Student: The target is human cytosolic 5'(3')-deoxyribonucleotidase: MARSVRVLVDMDGVLADFEAGLLRGFRRRFPEEPHVPLEQRRGFLAREQYRALRPDLADKVASVYEAPGFFLDLEPIPGALDAVREMNDLPDTQVFICTSPLLKYHHCVGEKYRWVEQHLGPQFVERIILTRDKTVVLGDLLIDDKDTVRGQEETPSWEHILFTCCHNRHLVLPPTRRRLLSWSDNWREILDSKRGAAQRE

The starting design is a 93-residue minibinder: MSFRILKANKNLAFQIPMKNGRLIKGPVGIPVNAKTGEPIVRDKELARIYLRVAKRALKSLEASGEDSEERRKYIRRAKKIIKALEKKLGIKS

This is the structural model for those sequences.
Amino acid sequence: MARSVRVLVDMDGVLADFEAGLLRGFRRRFPEEPHVPLEQRRGFLAREQYRALRPDLADKVASVYEAPGFFLDLEPIPGALDAVREMNDLPDTQVFICTSPLLKYHHCVGEKYRWVEQHLGPQFVERIILTRDKTVVLGDLLIDDKDTVRGQEETPSWEHILFTCCHNRHLVLPPTRRRLLSWSDNWREILDSKRGAAQRE
Amino acid sequence: MSFRILKANKNLAFQIPMKNGRLIKGPVGIPVNAKTGEPIVRDKELARIYLRVAKRALKSLEASGEDSEERRKYIRRAKKIIKALEKKLGIKS
């Protein structure tokens, strides 16, 4: 008998367009400062790329995503809302939104929950998992735009599927790793691969 | 470890475990109904994680030695959350 496939879906860069929101907010607040265009973004931490460009830009970039309203105002990633709704409607499938708060959490925690409520509805609010360590959360898949996801558990239960975004598009993955190019990519095939593996056990 | 309440809106709040003024690693934030304090969770594995977090926070609050109405309120809320999660998991305490 097939068991439910548990899919953990990241929020920033996967459901909510953190990179576009950050660049837009930075250019609005600091219009005279140099910025990194999306196509030139490299590495998960935008703050560190801005620091390398000019050290004082690190705090300026951080002030943008730490400000009230930032997370609530993010636009959905194209196709993300439809994909999550469709995925959650599949038989034997459970979708969770597994997201990390900022260390300066006062605005982002509430705003992430409000964002999910507004865009996906209250039924998805209870599927949010707020954590600074995703490795200790049980699941079959983790769809996440971070290059590698590390934590307390050396052998997490999930397979990390790299979600493609501006800062990781250039990465060449080893043959043992998979990625989704966008929500238009065949995520159903990835989910189906876990149903077969669970059945053979 | 300390324990803070963060309201997201009139219907939704969080129990936020802290250590030395910082968020702990691992799952943080237990979503609760803001009016009733009832934890918002149906998945049993996630409920087990929340239960472990709530019990650790309660133990820390009880050991703090601070005597304040805010601390007593947080202790009562933690006990309510623990009881509700144990009921969802079928654990008799």
């Amino acid at each position: 008998m097939a068991r439910s496939v548990r899919v953990l879906v990241d929020m920033d860069g996967v459901l909510a367009d953190f990179e576009a929101g950050l660049l837009r907010g930075f250019r609005r607040r600091f219009p005279e400062e140099p910025h990194v265009p999306l196509e030139q973004r490299r590495g998960f931490l935008a703050r560190e790329q801005y620091r390398a460009l000019r050290p004082d830009l690190a705090d300026k970039v951080a002030s943008v995503y730490e400000a009230p309203g930032f997370f609530l105002d993010l636009e959905p990633i194209p196709g993300a809302l439809d994909a999550v709704r469709e995925m959650n409607d599949l038989p034997d499938t459970q979708v969770f939104i597994c997201t990390s708060p900022l260390l300066k959490y006062h605005h982002c925690v509430g705003e992430k929950y409000r964002w999910v409520e507004q865009h996906l509805g209250p039924q998805f609010v209870e599927r949010i998992i707020l954590t600074r360590d995703k490795t200790v959360v049980l699941g079959d898949l983790l769809i996440d735009d971070k290059d590698t996801v590390r934590g307390q558990e050396e052998t997490p239960s999930w397979e990390h599927i790299l979600f493609t975004c501006c800062h990781n598009r250039h990465l060449v993955l080893p043959p043992t790793r998979r990625r989704l190019l966008s929500w238009s990519d065949n995520w159903r095939e990835i989910l189906d691969s876990k149903r077969g593996a669970a059945q053979r056990e | 470890m300390s324990f803070r309440i963060l309201k997201a809106n009139k219907n939704l709040a969080f129990q936020i475990p802290m250590k030395n003024g910082r968020l702990i690693k691992g799952p943080v934030g237990i979503p609760v109904n803001a009016k009733t304090g009832e934890p918002i969770v149906r998945d049993k594995e996630l409920a087990r994680i929340y239960l472990r977090v709530a019990k650790r926070a309660l133990k820390s609050l009880e050991a703090s030695g601070e005597d304040s109405e805010e601390r007593r309120k947080y202790i009562r809320r933690a006990k309510k959350i623990i009881k509700a999660l144990e009921k969802k998991l079928g654990i008799k305490s």

Where do they meet?

Tutor: The binder's strands cover target Y105, V109 and Y113, and a loop runs along target L130 to R132. Its first helix and the preceding loop meet target R6, F96, E126 and I129. Every structure and binding verdict here comes from prediction, not measurement. Each variant is compared with the reference, the best design so far.

Student: Binder M18, on the second strand, rests against target Y105. I can only afford mutations that improve binding. Does M18L qualify?

Tutor: It doesn't; predicted binding goes down. The binder sits differently, and L18 has no lasting target contact. In this setting, the shorter, branched leucine may not reach the tyrosine.

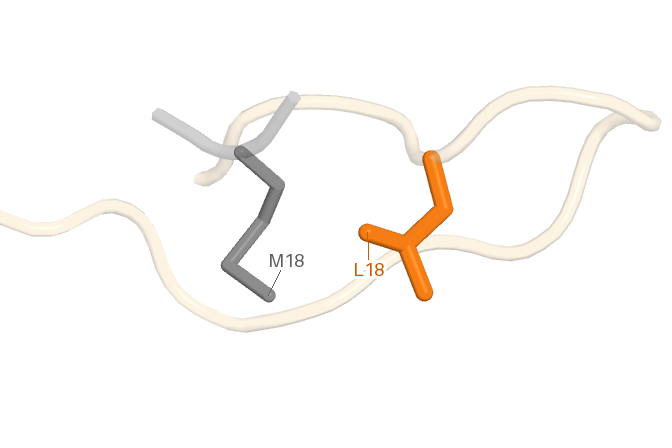
M18L is shown with the old binder overlaid on the new pose, old side chain gray and new orange; target residues, blue in close-ups, are too distant to appear. Dashes in these pictures mark polar contacts in a single prediction; a bond that most other predictions lack is treated as absent in the text.

Student: Binder K7, on the first strand, has no stable target contact. What verdict would you give K7E?

Tutor: Strongly unfavourable; predicted binding drops sharply. No reliable pose emerges, so contacts cannot explain the cost of this charge reversal.

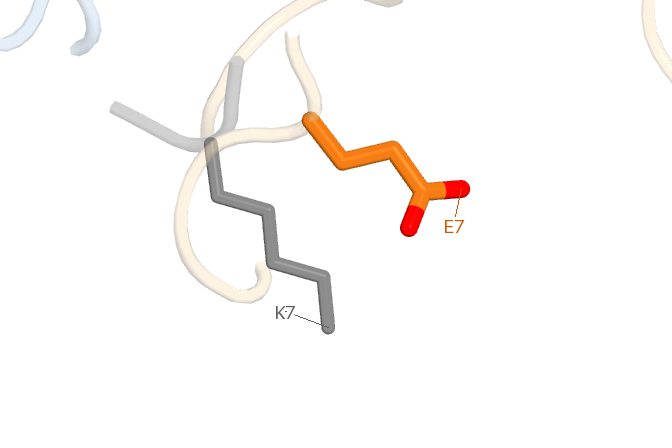
K7E is shown in overlay, with no target residue nearby.

Student: What do K7E, P27A and K59R do together? Of the old residues, only loop residue P27 touches the target, at T131.

Tutor: They strengthen predicted binding, and this variant becomes the reference. A27 makes backbone hydrogen bonds to target T131 and R132, replacing those from binder G26, and binder G29 bonds to target L130. E7 just grazes target G110, while R59 has no steady partner. Alanine offers the backbone NH that proline lacks, which may help the loop pair with the target, but no mutation can be credited alone.

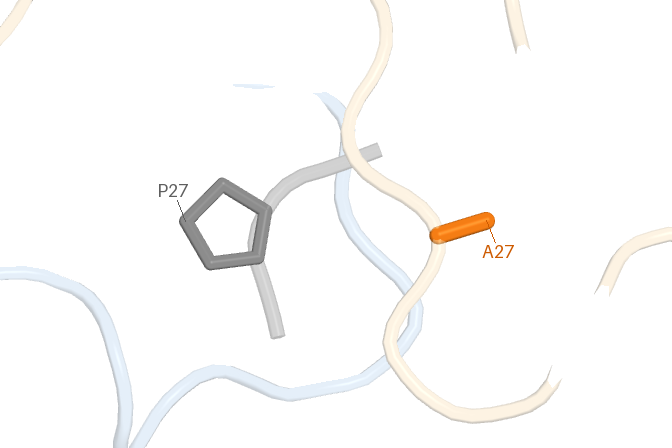
P27A is shown in overlay, with no target residue nearby.

Student: Binder G29 pairs with the backbone of target L130, while I81, on the second helix, lies off the interface. Would G29A with I81L be worth keeping?

Tutor: Yes, predicted binding improves slightly, and both enter the reference. A29 keeps the backbone bond and also nestles against target L130; L81 remains out of contact. The added methyl may fill a small gap, though the two effects aren't separated.

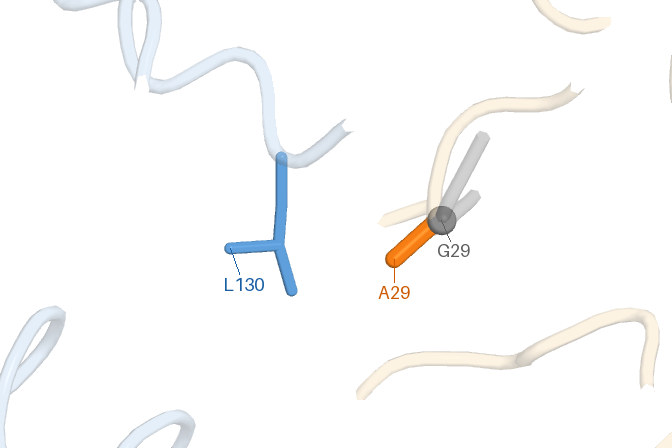
G29A is shown beside target L130.

Student: Binder L46, on the first helix, touches target F96 and I129. Does L46F qualify as an improvement?

Tutor: It qualifies; predicted binding goes up, and the reference takes it on. F46 retains both partners and adds target I128. The larger aromatic side chain probably fills this hydrophobic patch more completely.

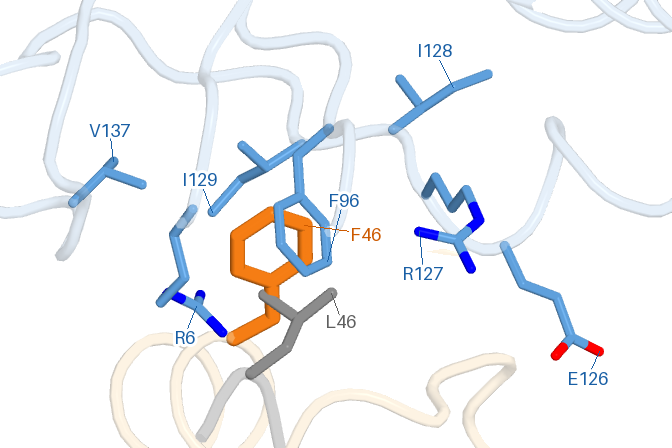
L46F is shown among target F96, I128 and I129.

Student: Binder loop residue L23 leans on target L103 and Y105. What is your verdict on L23P?

Tutor: Unfavourable; modelled binding goes down. P23 keeps only target Y105, and binder M18 loses its contact with that tyrosine. Proline's short ring probably reaches less far and constrains the loop.

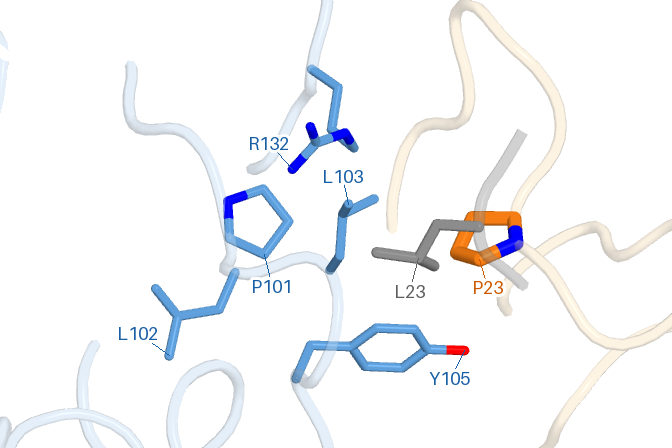
L23P is shown near target L103, Y105 and R132.

Student: What does L23K with F46D do? It replaces that same leucine and the ring lying against target F96, I128 and I129.

Tutor: It greatly weakens predicted binding, leaving no dependable pose. Placing charges at hydrophobic contacts is probably costly because they must shed water, but this variant cannot apportion the blame.

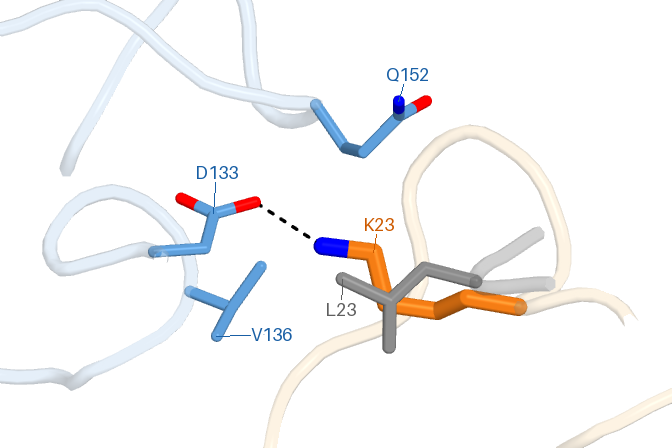
L23K is shown in overlay near target D133, V136 and Q152.

Student: Binder L6, on the first strand, touches target Y105, H106 and V109. Would L6Y be worth keeping?

Tutor: No, predicted binding declines steeply. Y6 meets target V109, G110 and Y113 and hydrogen-bonds to the G110 backbone. But the binder shifts, and its L12 and F14 lose existing contacts. The bulkier ring seems to win its place at its neighbours' expense.

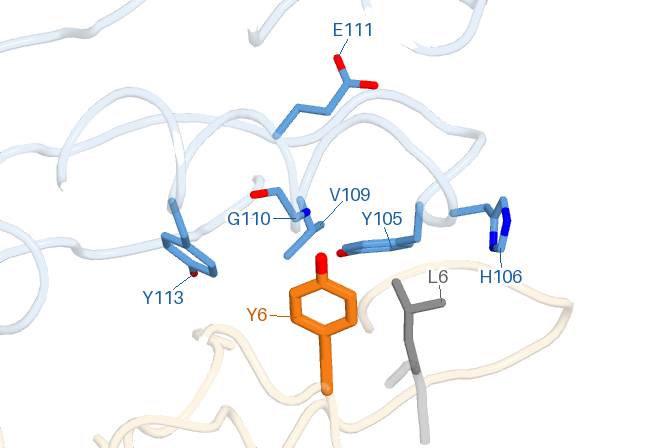
L6Y is shown among target Y105, H106, V109, G110 and Y113.

Student: Binder A27 pairs with the backbone of target R132, and F46 covers the patch around target F96. Does A27V with F46E make the cut?

Tutor: It doesn't; computed binding falls a long way, and the binder cannot be placed with confidence. Valine might crowd the loop, glutamate might suit the nonpolar patch poorly, or both.

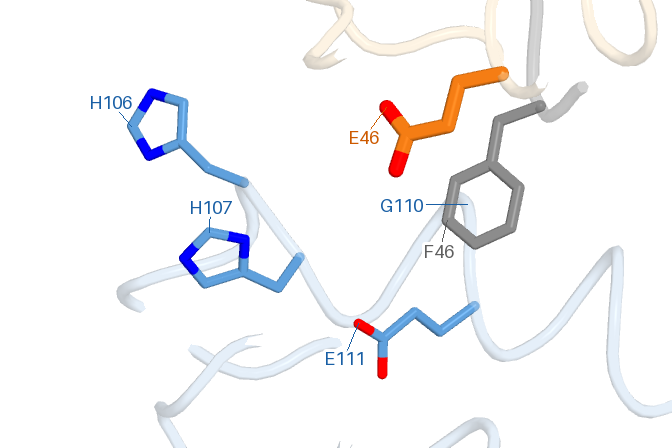
F46E is shown in overlay near target H106, H107, G110 and E111.

Student: Binder A29 touches target V109 and L130, E45 touches target R6 and L138, and F46 occupies its patch. How would you judge A29L, E45T and F46R together?

Tutor: Very unfavourable; predicted binding is far lower. L29 keeps its backbone bond to target L130 but loses the packing there, and T45 meets target F96. R46 forms a salt bridge with target E126 and hydrogen bonds to target Y113 and nearby backbone. Those polar links apparently cannot repay the disturbed packing, though any of the mutations could be responsible.

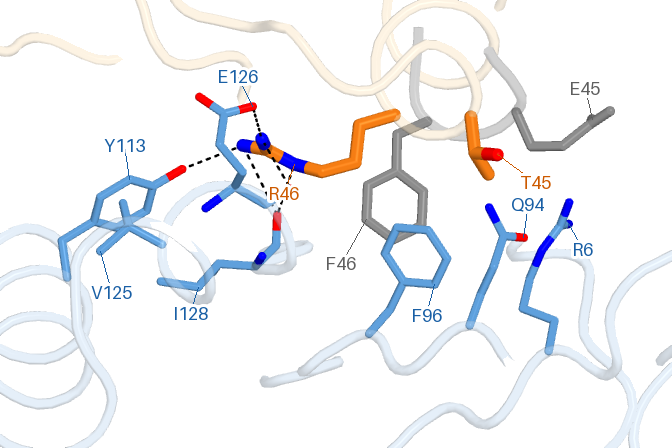
F46R and E45T are shown near target R6, F96, Y113, E126 and I128.

Student: Binder F14, on the second strand, lies against target V109, G110 and Y113, and L23 against target L103 and Y105. What does F14L with L23W do?

Tutor: Nothing notable; predicted binding holds about steady, so the reference stays. L14 keeps target V109 and Y113, while W23 moves to target P101, L130 and R132. Both hydrophobic replacements may be tolerated, or a gain may cancel a loss.

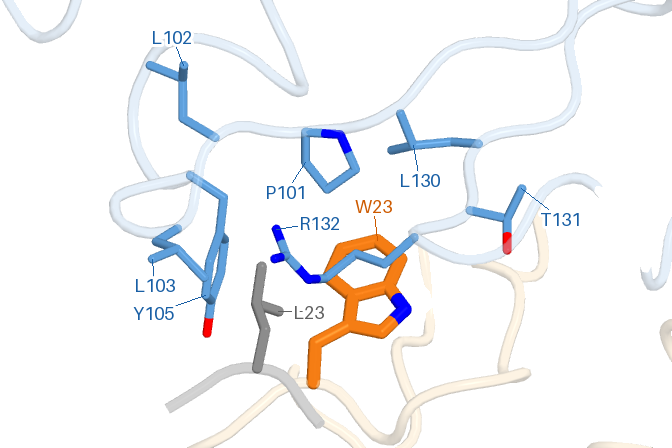
L23W is shown among target P101, L103, Y105, L130 and R132.

Student: Would L23K alone be worth adopting, in place of the leucine on target L103 and Y105?

Tutor: No, predicted binding declines. K23 keeps both contacts and hydrogen-bonds to the backbone of target L102 and L103, but its positive charge sits near target R132. Repulsion may outweigh the new bonds. Binder M18 also loses target Y105, as it does with L23P.

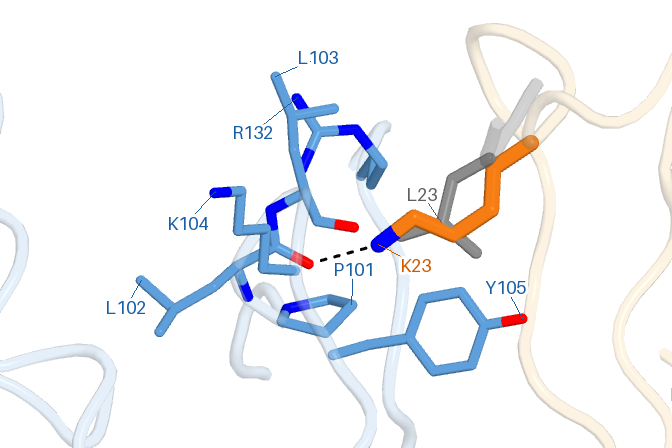
L23K is shown near target L102, L103, Y105 and R132.

Student: Binder V28, in the same loop, rests on target T131. Does V28Y combined with L23K qualify?

Tutor: It doesn't; expected binding plunges, with no trustworthy pose. Since L23K alone does less harm, V28Y probably adds to the damage, perhaps by crowding the loop where it follows the target's strand.

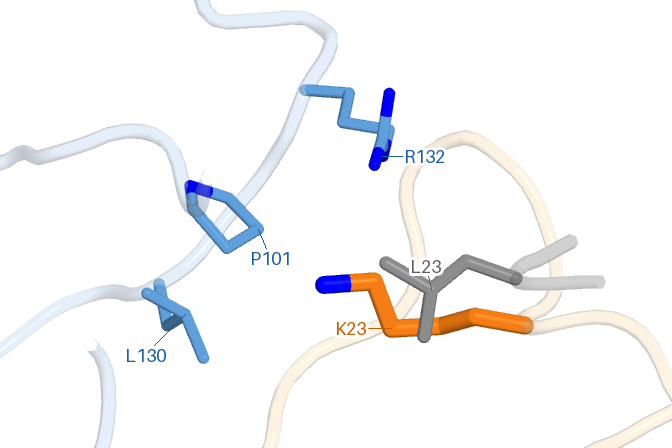
L23K is shown in overlay near target P101, L130 and R132.

Student: Binder M18 still touches target Y105. What is the verdict on M18L in the present reference?

Tutor: Favourable; predicted binding goes up, and this becomes the reference. L18 now holds on to target Y105, and the unchanged contacts don't explain the gain. The mutations adopted since the start may position the strand so that leucine can reach, which would explain why the same mutation hurts the starting design.

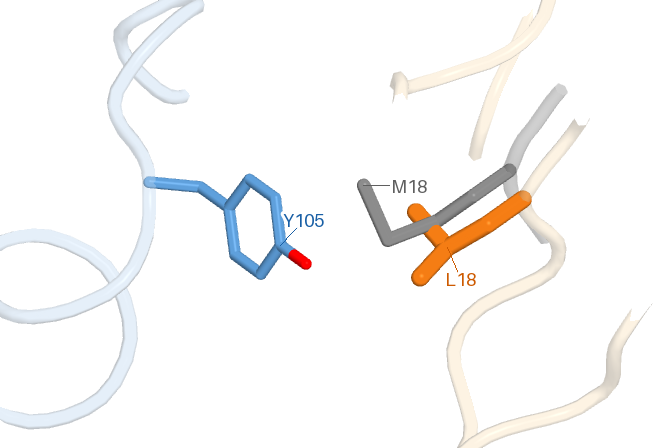
M18L is shown beside target Y105.

Student: Binder F14 meets target V109, G110 and Y113, and F46 meets target F96, I128 and I129. What does F14W with F46L do?

Tutor: It weakens modelled binding severely. W14 keeps the same partners, but L46 touches only target I129, and binder L23 leaves target L103 and Y105. Undoing L46F plausibly costs something, and tryptophan's bulk may contribute.

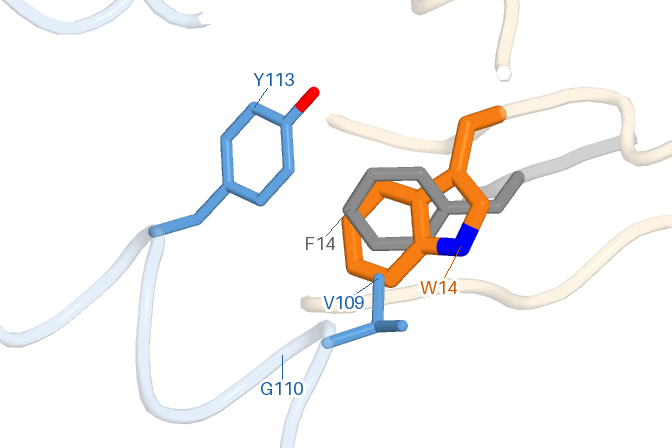
F14W is shown against target V109, G110 and Y113.

Student: Binder L12, on the second strand, touches target Y113; A27 bonds to target R132; and I49, on the first helix, touches target I129 and V137. Would L12Y, A27D and I49V be worth keeping?

Tutor: No, predicted binding declines sharply. Y12 reaches on to target V125 and E126, D27 bonds to target T131 instead of R132, and V49 merely brushes target V136. The pose shifts, and binder F14 loses target V109 and G110. Lost packing is a likely cause, though no single mutation is isolated.

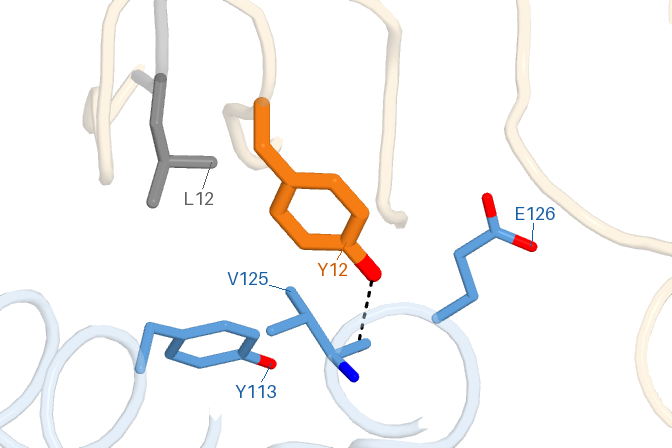
L12Y is shown near target Y113, V125 and E126.

Student: Binder A27 pairs backbone to backbone with target R132. Does A27V by itself earn a place?

Tutor: It doesn't; predicted binding goes far down, and no convincing pose remains. Valine branches right beside the backbone, so it may prevent the close approach that this pairing needs.

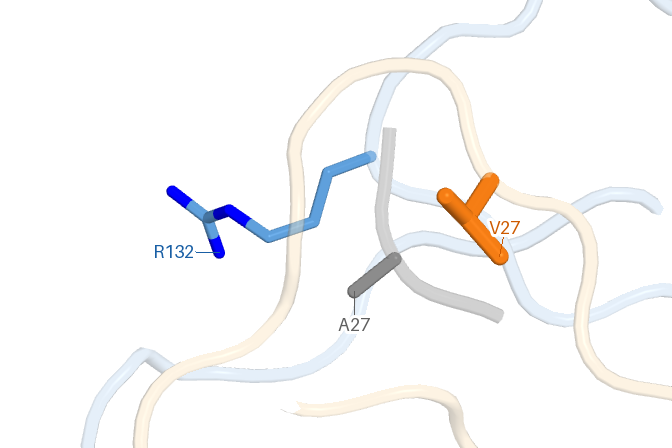
A27V is shown beside target R132.

Student: And your verdict on L23K with A27V? In this reference, L23 touches target L103, Y105 and R132, the last also being A27's partner.

Tutor: Strongly unfavourable; computed binding is far lower, again without a reliable pose. A27V alone is enough for such a loss, and lysine brings no rescue.

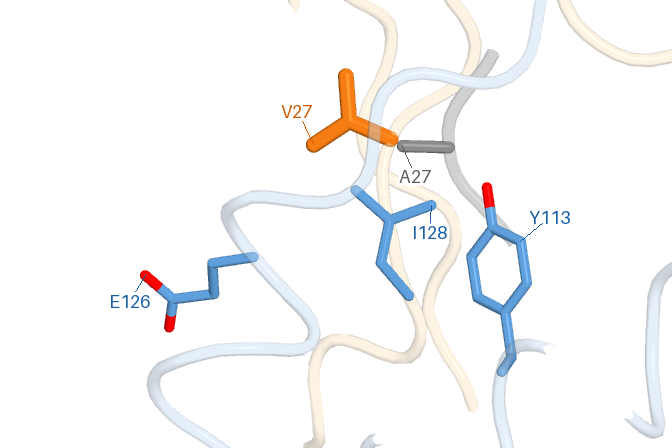
A27V is shown in overlay near target Y113, E126 and I128.

Student: Which design is best overall?

Tutor: The one carrying K7E, M18L, P27A, G29A, L46F, K59R and I81L. Its predicted binding is far better than the starting design's, and its interface is modelled with confidence: MSFRILEANKNLAFQIPLKNGRLIKGAVAIPVNAKTGEPIVRDKEFARIYLRVAKRALRSLEASGEDSEERRKYIRRAKKLIKALEKKLGIKS

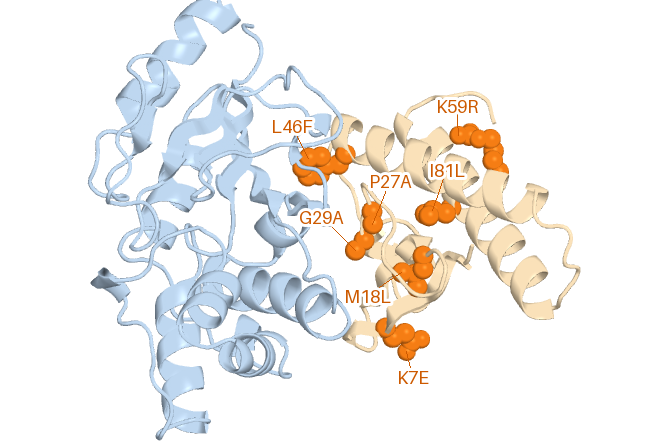
The final complex is shown with the target pale blue, the binder pale orange and the side chains that differ from the start as orange spheres.

Student: So what does this target want from a binder?

Tutor: The predictions favour hydrophobic packing on either side of a closely paired loop. On the binder's strands, L6, I16 and L18 gather around target Y105, while L12, F14 and P31 cover target Y113. Position 23 suits a sizeable nonpolar side chain: leucine, or possibly tryptophan alongside F14L.

In the loop, they favour alanines at 27 and 29, whose backbones bond to target R132 and L130, with valine between them. On the first helix, they favour phenylalanine at 46 against target F96, I128 and I129, supported by binder I49 and Y50. Charges fit next to this patch, where binder R42 and D43 form salt bridges with target E126 and R6.

They argue against tyrosine at 6, lysine or proline at 23 and valine at 27. Charge at 46 and tyrosine at 28 also look poor, though both appear only in combinations. Above all, avoid trading well-fitted nonpolar contacts or the loop's backbone pairing for extra side-chain hydrogen bonds.